Client: Which surface does my nanobody cover on this AMP-binding enzyme C-terminal domain-containing protein from Pentapetalae?

The target is: MMMCGSEKEVESVLYWNPAVNEAAVVAKPDKFYGVTPCAFVCLKSAGLDCSVPSEDIMEFCKERLPHFLAPKTVVFTEALPKTSTVQKFVLREIAMSVG

The starting binder is: QVQLVESGGGSVQAGGSLRLSCAASGNTSSIDFMGWFRQAPGKEREGVAALNTDDGSTYYADSVKGRFTVSLDNAKNTVYLQMNSLKPEDTALYYCAALVFKGYGGDGYDAYRMYWGQGTQVTVSA

Predicted structure:
């Protein structure tokens, strides 16, 4: 089961990527794994839609995390709702609605 | 590739009602989720209400349950937020957001893009 500390571990790795401005990771329900990381990522490249391929971000994570912590879902966004535990609840609801 | 335009904001006295609209244009067929967020001065952007465009399931922040209703007009690709029993605490810039599926990655991950509107101001006076 993915714990709150695991979300922060994945977030920390994402912040090391030079293209990432902000990141928030939530647990997304998954039939095989129970939960998997879902990463909401805001890139430093202002105004760019998704110029950094998601493959580059995901490979960066796989090189730096245990394989089971690598996100199975990535959401690129221009603005990241800043999160207390309550605000991550909304991101978790969005994550539950996809896939 | 998706543009969102909010409308319907304005000033109202406490206890009043407003209806916000968010029209989506562009490549709207891949929208999986639409919702409303708000940001009050000096605060972080927070989720308000959202809806799954496939099955119509809705989600609400506790602070707005029973007062706000989100709905979708598929023919117009427009999501609405009916806001009743408004309180001064509801004063904020309200943003529409849409979650768009972009594709699968080579190692079995899903990629999405969240698009945002410019926001529409709601001001509730005591």
């Amino acid at each position: 089961m993915m714990m709150c500390g695991s979300e922060k571990e994945v977030e920390s790795v994402l912040y090391w990527n030079p293209a990432v401005n902000e990141a928030a990771v939530v647990a997304k329900p998954d039939k095989f794994y129970g939960v998997t990381p879902c990463a909401f990522v805001c890139l430093k490249s202002a105004g760019l839609d998704c110029s950094v391929p998601s493959e580059d971000i995901m490979e960066f994570c796989k090189e730096r995390l245990p394989h089971f912590l690598a996100p199975k879902t990535v959401v690129f966004t221009e603005a990241l709702p800043k999160t207390s535990t309550v605000q991550k609840f909304v991101l978790r609801e969005i994550a539950m609605s996809v896939g | 590739q998706v543009q969102l335009v909010e409308s319907g904001g304005g000033s109202v006295q406490a206890g009043g009602s407003l209806r916000l609209s968010c029209a989506a244009s562009g490549n709207t067929s891949s929208i999986d989720f639409m919702g409303w967020f708000r940001q009050a001065p000096g605060k972080e952007r927070e989720g308000v209400a959202a809806l799954n465009t496939d099955d119509g399931s809705t989600y609400y922040a506790d602070s707005v349950k029973g007062r706000f209703t989100v709905s979708l007009d598929n023919a117009k690709n427009t999501v609405y937020l009916q806001m009743n029993s408004l309180k001064p605490e509801d004063t904020a810039l309200y943003y529409c957001a849409a979650l768009v599926f972009k594709g699968y990655g080579g190692d079995g991950y899903d990629a999405y893009r969240m698009y945002w509107g410019q926001g529409t101001q709601v001001t509730v006076s005591a």

Consultant: It covers the target's T73 to F76 strand, nearby loops, and helical stretches around E55 and I94. Numbering runs sequentially along each chain, without an antibody scheme. All structures and binding effects here are model predictions, not experimental findings.

Client: Is Y112W something I'd regret ordering, binding-wise?

Consultant: Probably; predicted binding gets far worse. Y112, in the binder's CDR3, lies against target T73, V75 and V98, pairs its backbone with V74 and F76, and hydrogen bonds to the G99 backbone. With tryptophan, the binder cannot be placed reliably. The larger ring may not fit this spot.

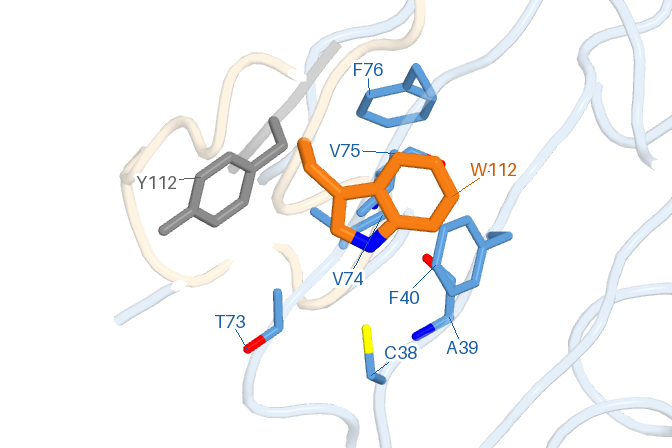
Y112W, overlaid on the earlier design's pose near target T73 to F76, with the old side chain gray, the new one orange and target residues blue. In every panel, a dashed line is a polar contact in that particular model; only those that persist from model to model count as bonds in the text.

Client: Is binding to the target diminished in the Y109K variant?

Consultant: Yes, it is predicted to fall sharply. The CDR3 tyrosine hydrogen bonds to target S54 and E55 and nestles against M58, K72 and V74. The lysine variant has no dependable modelled position. A flexible, charged chain probably cannot replace a ring that offers both a flat surface and a hydroxyl.

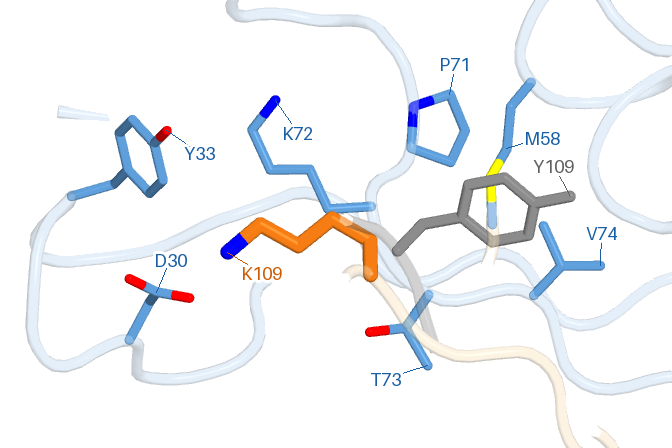
Y109K, with target M58 and P71 to V74.

Client: Does Y109R reduce how well the binder holds onto the target?

Consultant: Yes, the predicted hold is reduced, though less severely than with lysine. Again, no trustworthy arrangement replaces the tyrosine's contacts. Both results suggest that positive charge is a poor substitute for the ring beside target M58 and K72.

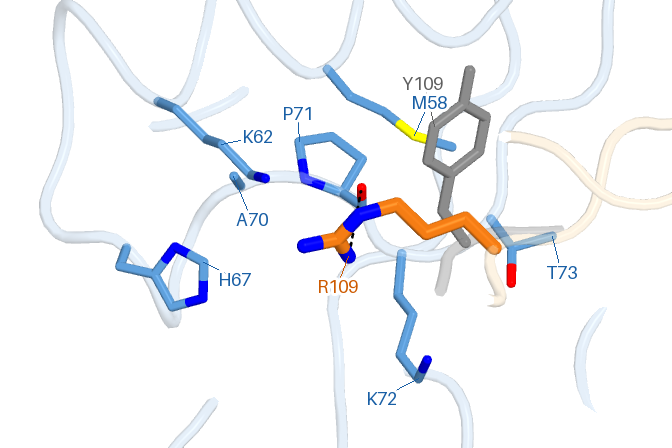
Y109R, with target M58, K62 and K72.

Client: So if I introduce R113L, does binding go down?

Consultant: No, predicted binding goes up, making this the current lead. The CDR3 arginine forms salt bridges with target D49 and E78 and touches F76. Leucine gives up the bridges, keeps F76 and adds target L48. Exposed salt bridges compete with water, so covering nonpolar surface may be worth more here.

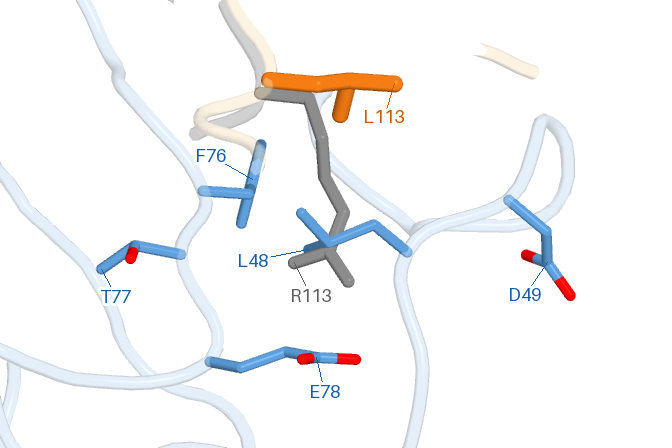
R113L, with target L48, D49, F76 and E78.

Client: Would I regret adding G106E to that lead?

Consultant: Not really; predicted binding is about the same, so the lead stands. This CDR3 position keeps its backbone hydrogen bond to target E55. Glutamate adds contact with E55 but also brings two negative charges together, and the effects may cancel.

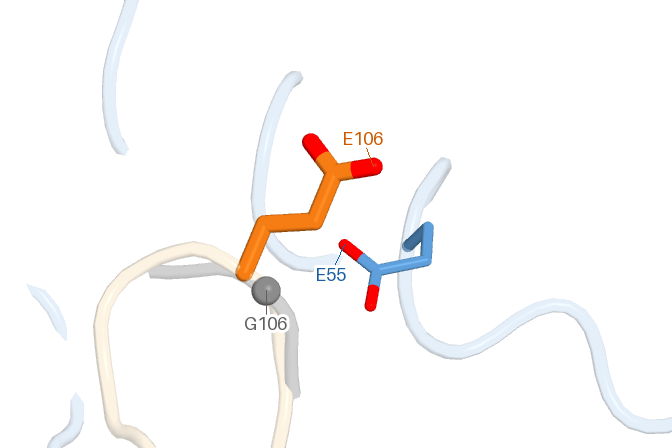
G106E, with target E55.

Client: Is binding diminished in the D107V variant?

Consultant: Yes, diminished in the prediction. The CDR3 aspartate forms a salt bridge with target K62, despite the like charge of target E59 nearby. Valine makes no lasting contact, and binder Y109 loses its backbone hydrogen bond to S54 and its contact with V74. This bridge may help steady the loop.

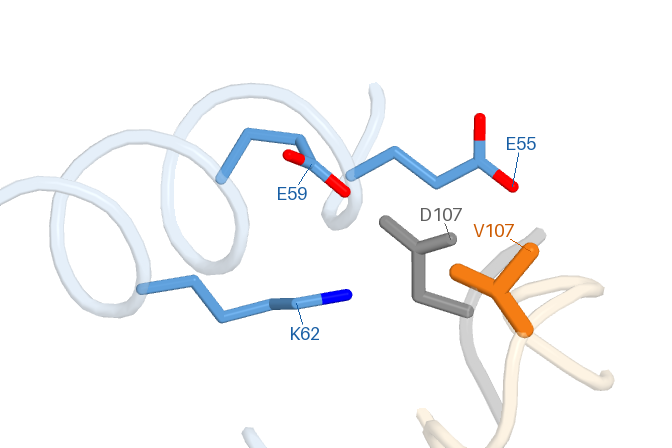
D107V, with target E55, E59 and K62.

Client: Does D32Y loosen the binder's hold?

Consultant: Yes, the modelled hold weakens. In CDR1, D32 only grazes target S97 and V98. Tyrosine hydrogen bonds to the S97 backbone and rests against V98, but binder L99 loses contact with target I94. The new contacts may come at the expense of the neighboring fit.

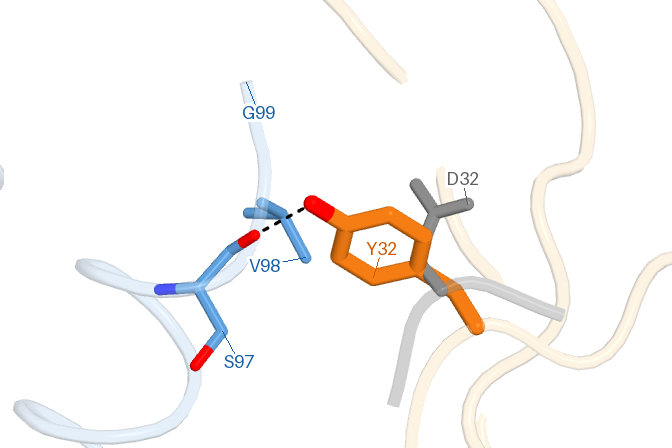
D32Y, with target S97, V98 and G99.

Client: If I introduce L113V, does binding go down?

Consultant: No, it is predicted to hold about steady, and leucine stays. Valine trades target L48 and F76 for C50, while binder D107 ends up near the like charge of target E55. A smaller nonpolar side chain seems to serve about as well.

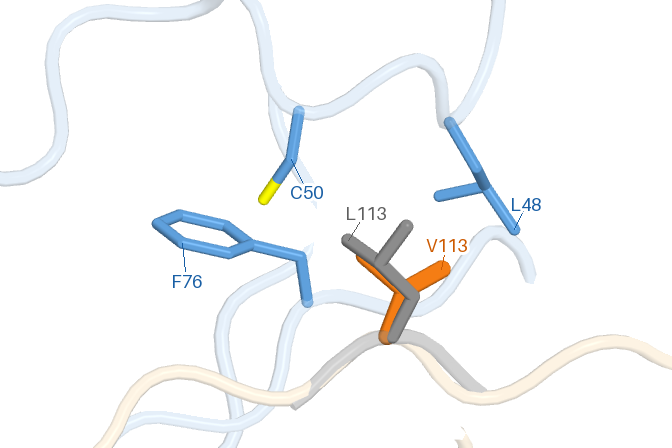
L113V, with target L48, C50 and F76.

Client: Is N52K an order I'd regret?

Consultant: Not really; expected binding is essentially unchanged, and the change is not kept. The CDR2 asparagine touches target S97 and hydrogen bonds to its backbone. Lysine merely brushes S97, and binder L99 loses target I94. That same loss accompanies D32Y, so it cannot by itself account for the drop there.

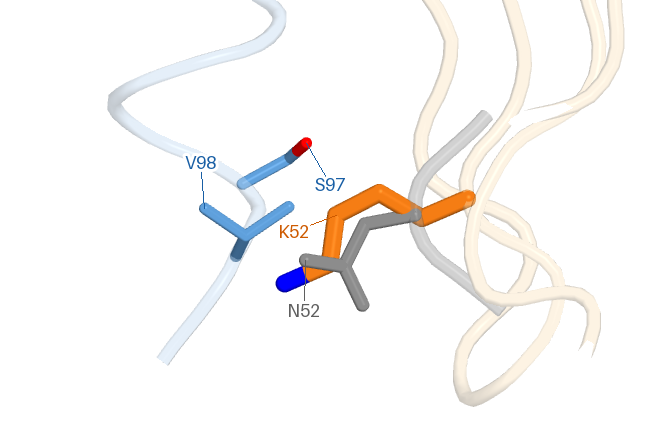
N52K, with target S97 and V98.

Client: Does the G105T variant show diminished binding?

Consultant: Yes, predicted binding declines. This CDR3 glycine skims target E55, and threonine makes only glancing contact with S54, E55 and M58. Binder Y109 gains target K62 but loses its contact and backbone hydrogen bond with S54, while binder D107 no longer rests against K62. Glycine may allow a loop shape that a branched residue disturbs.

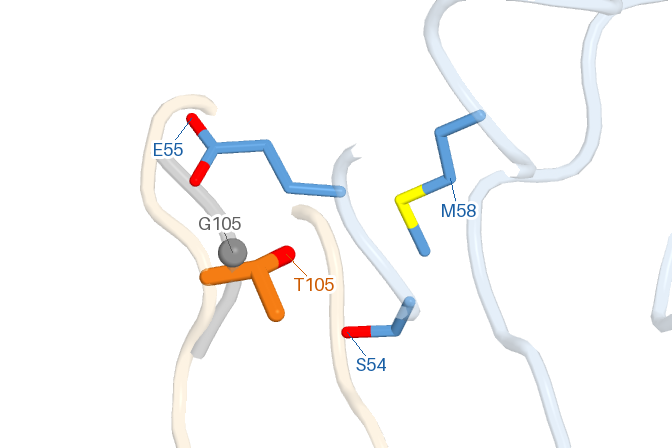
G105T, with target S54, E55 and M58.

Client: Does Y112M reduce the hold on the target?

Consultant: Yes, the predicted hold is greatly reduced. Tyrosine's contacts with target T73, V75 and V98 and its backbone pairing give way to a complex too uncertain to interpret. Since both flexible methionine and bulky tryptophan fare badly, the site probably needs tyrosine's particular shape.

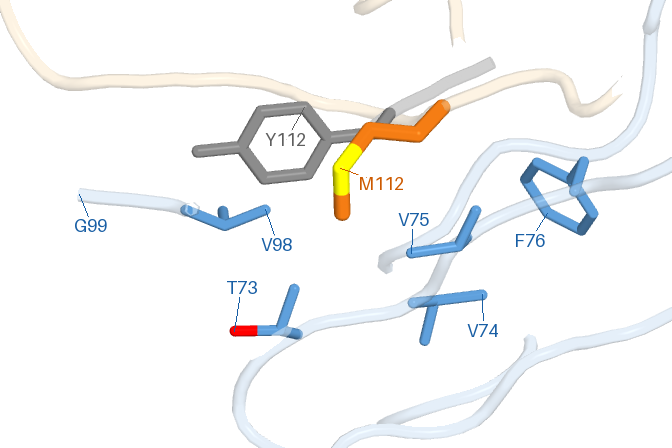
Y112M, with target T73 to F76, V98 and G99.

Client: So if I introduce L99P, does binding drop?

Consultant: No, computed binding rises, and L99P+R113L becomes the current lead. Leucine, early in CDR3, touches target V75, I94 and V98; proline keeps the latter two. Elsewhere, binder F33 gains target E93, and framework R45 and W116 gain target A79 and E78, respectively. Proline restricts the backbone, which may help seat the whole binder.

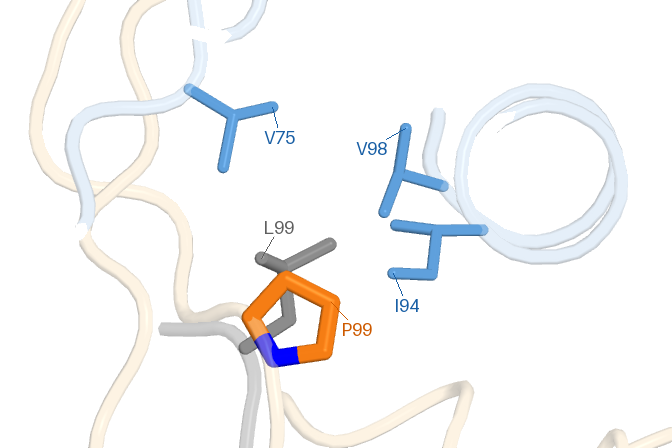
L99P, with target V75, I94 and V98.

Client: Would I regret ordering Y59G on top of that?

Consultant: No, it improves predicted binding and joins the lead. The CDR2 tyrosine leans on target E93, whereas glycine has only a faint contact with F89. Binder A50 now reaches E93, so removing the ring may let this face settle against the helix.

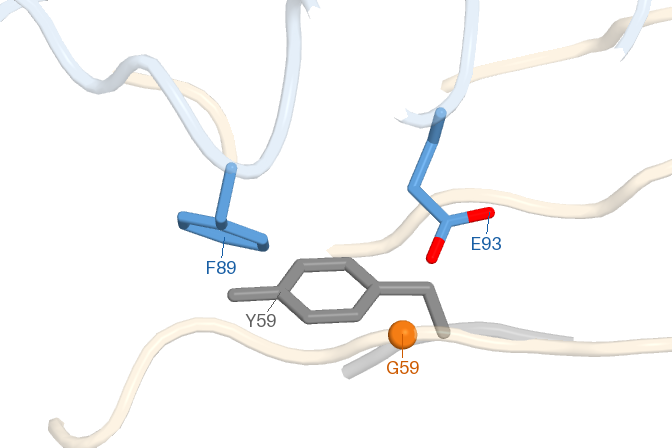
Y59G, with target F89 and E93.

Client: Is binding diminished with L113I?

Consultant: No, it is essentially undiminished in the prediction, and the lead stays as it is. Leucine touches target F76, while isoleucine, like valine, touches C50. Nonpolar character seems to matter more here than the exact partner.

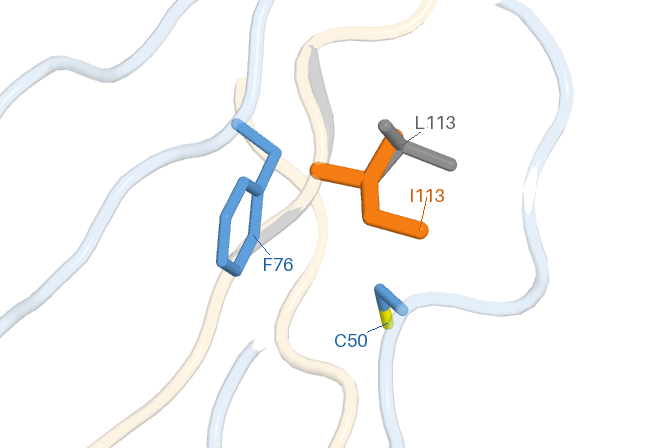
L113I, with target C50 and F76.

Client: Does F33W weaken the binder's hold?

Consultant: No, the predicted hold is largely unaffected, so phenylalanine remains. Both rings at this CDR1 position cover target I94 and S97. Tryptophan exchanges E93 for V90, and binder A50 also loses E93. The helix appears to accept either aromatic.

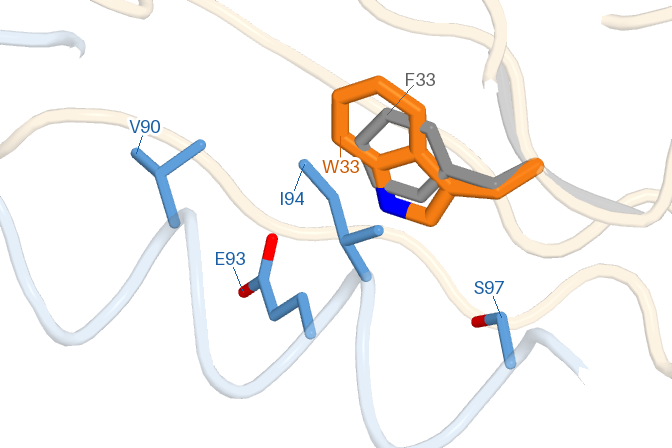
F33W, with target V90, E93, I94 and S97.

Client: If I introduce S57N, does binding go down?

Consultant: No, it stays about level in the model, and the change is not carried forward. The CDR2 serine has no consistent target contact, while asparagine hydrogen bonds to target E93. That bond may simply replace one with water.

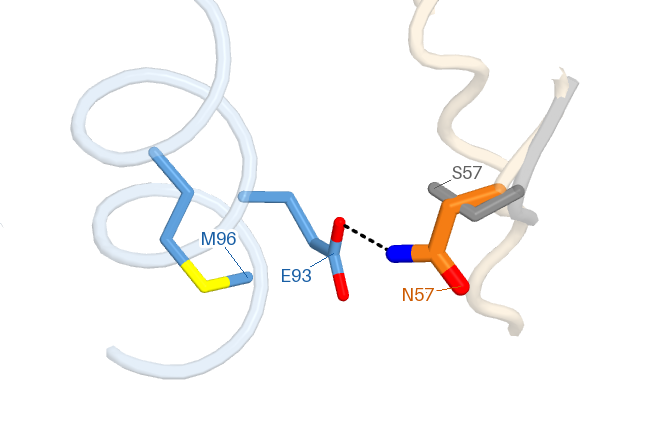
S57N, with target E93 and M96.

Client: Which design comes out best overall?

Consultant: Y59G+L99P+R113L, which has a confidently modelled interface and is predicted to bind far better than the starting design.

Its sequence is: QVQLVESGGGSVQAGGSLRLSCAASGNTSSIDFMGWFRQAPGKEREGVAALNTDDGSTGYADSVKGRFTVSLDNAKNTVYLQMNSLKPEDTALYYCAAPVFKGYGGDGYDAYLMYWGQGTQVTVSA

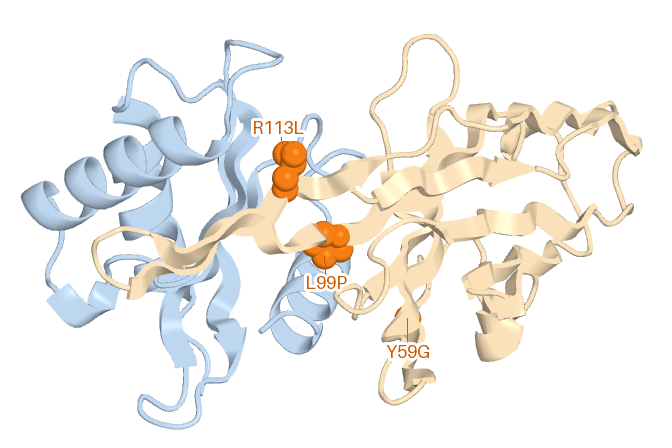
The final complex, with the target pale blue, the binder pale orange and the side chains that differ from the start as orange spheres.

Client: What does this target want from a binder?

Consultant: The predictions favor a CDR3 that pairs with the target's exposed strand, through the backbones of binder D110, Y112 and M114. They favor tyrosine at binder 112, against target T73, V75 and V98, and at binder 109, against target M58 and K72. Around those, they favor glycine at 105, aspartate at 107 facing target K62, and leucine, valine or isoleucine at 113.

Toward the target's I94 helix, they favor proline at binder 99, an aromatic at 33 and glycine over tyrosine at 59, with framework F37 covering target P81 and V90. They argue against tryptophan or methionine at 112, positive charge at 109, valine at 107, threonine at 105 and tyrosine at 32. An extra hydrogen bond at binder 32 or 57 brings no predicted gain, so judge each new contact by how the rest of the interface responds.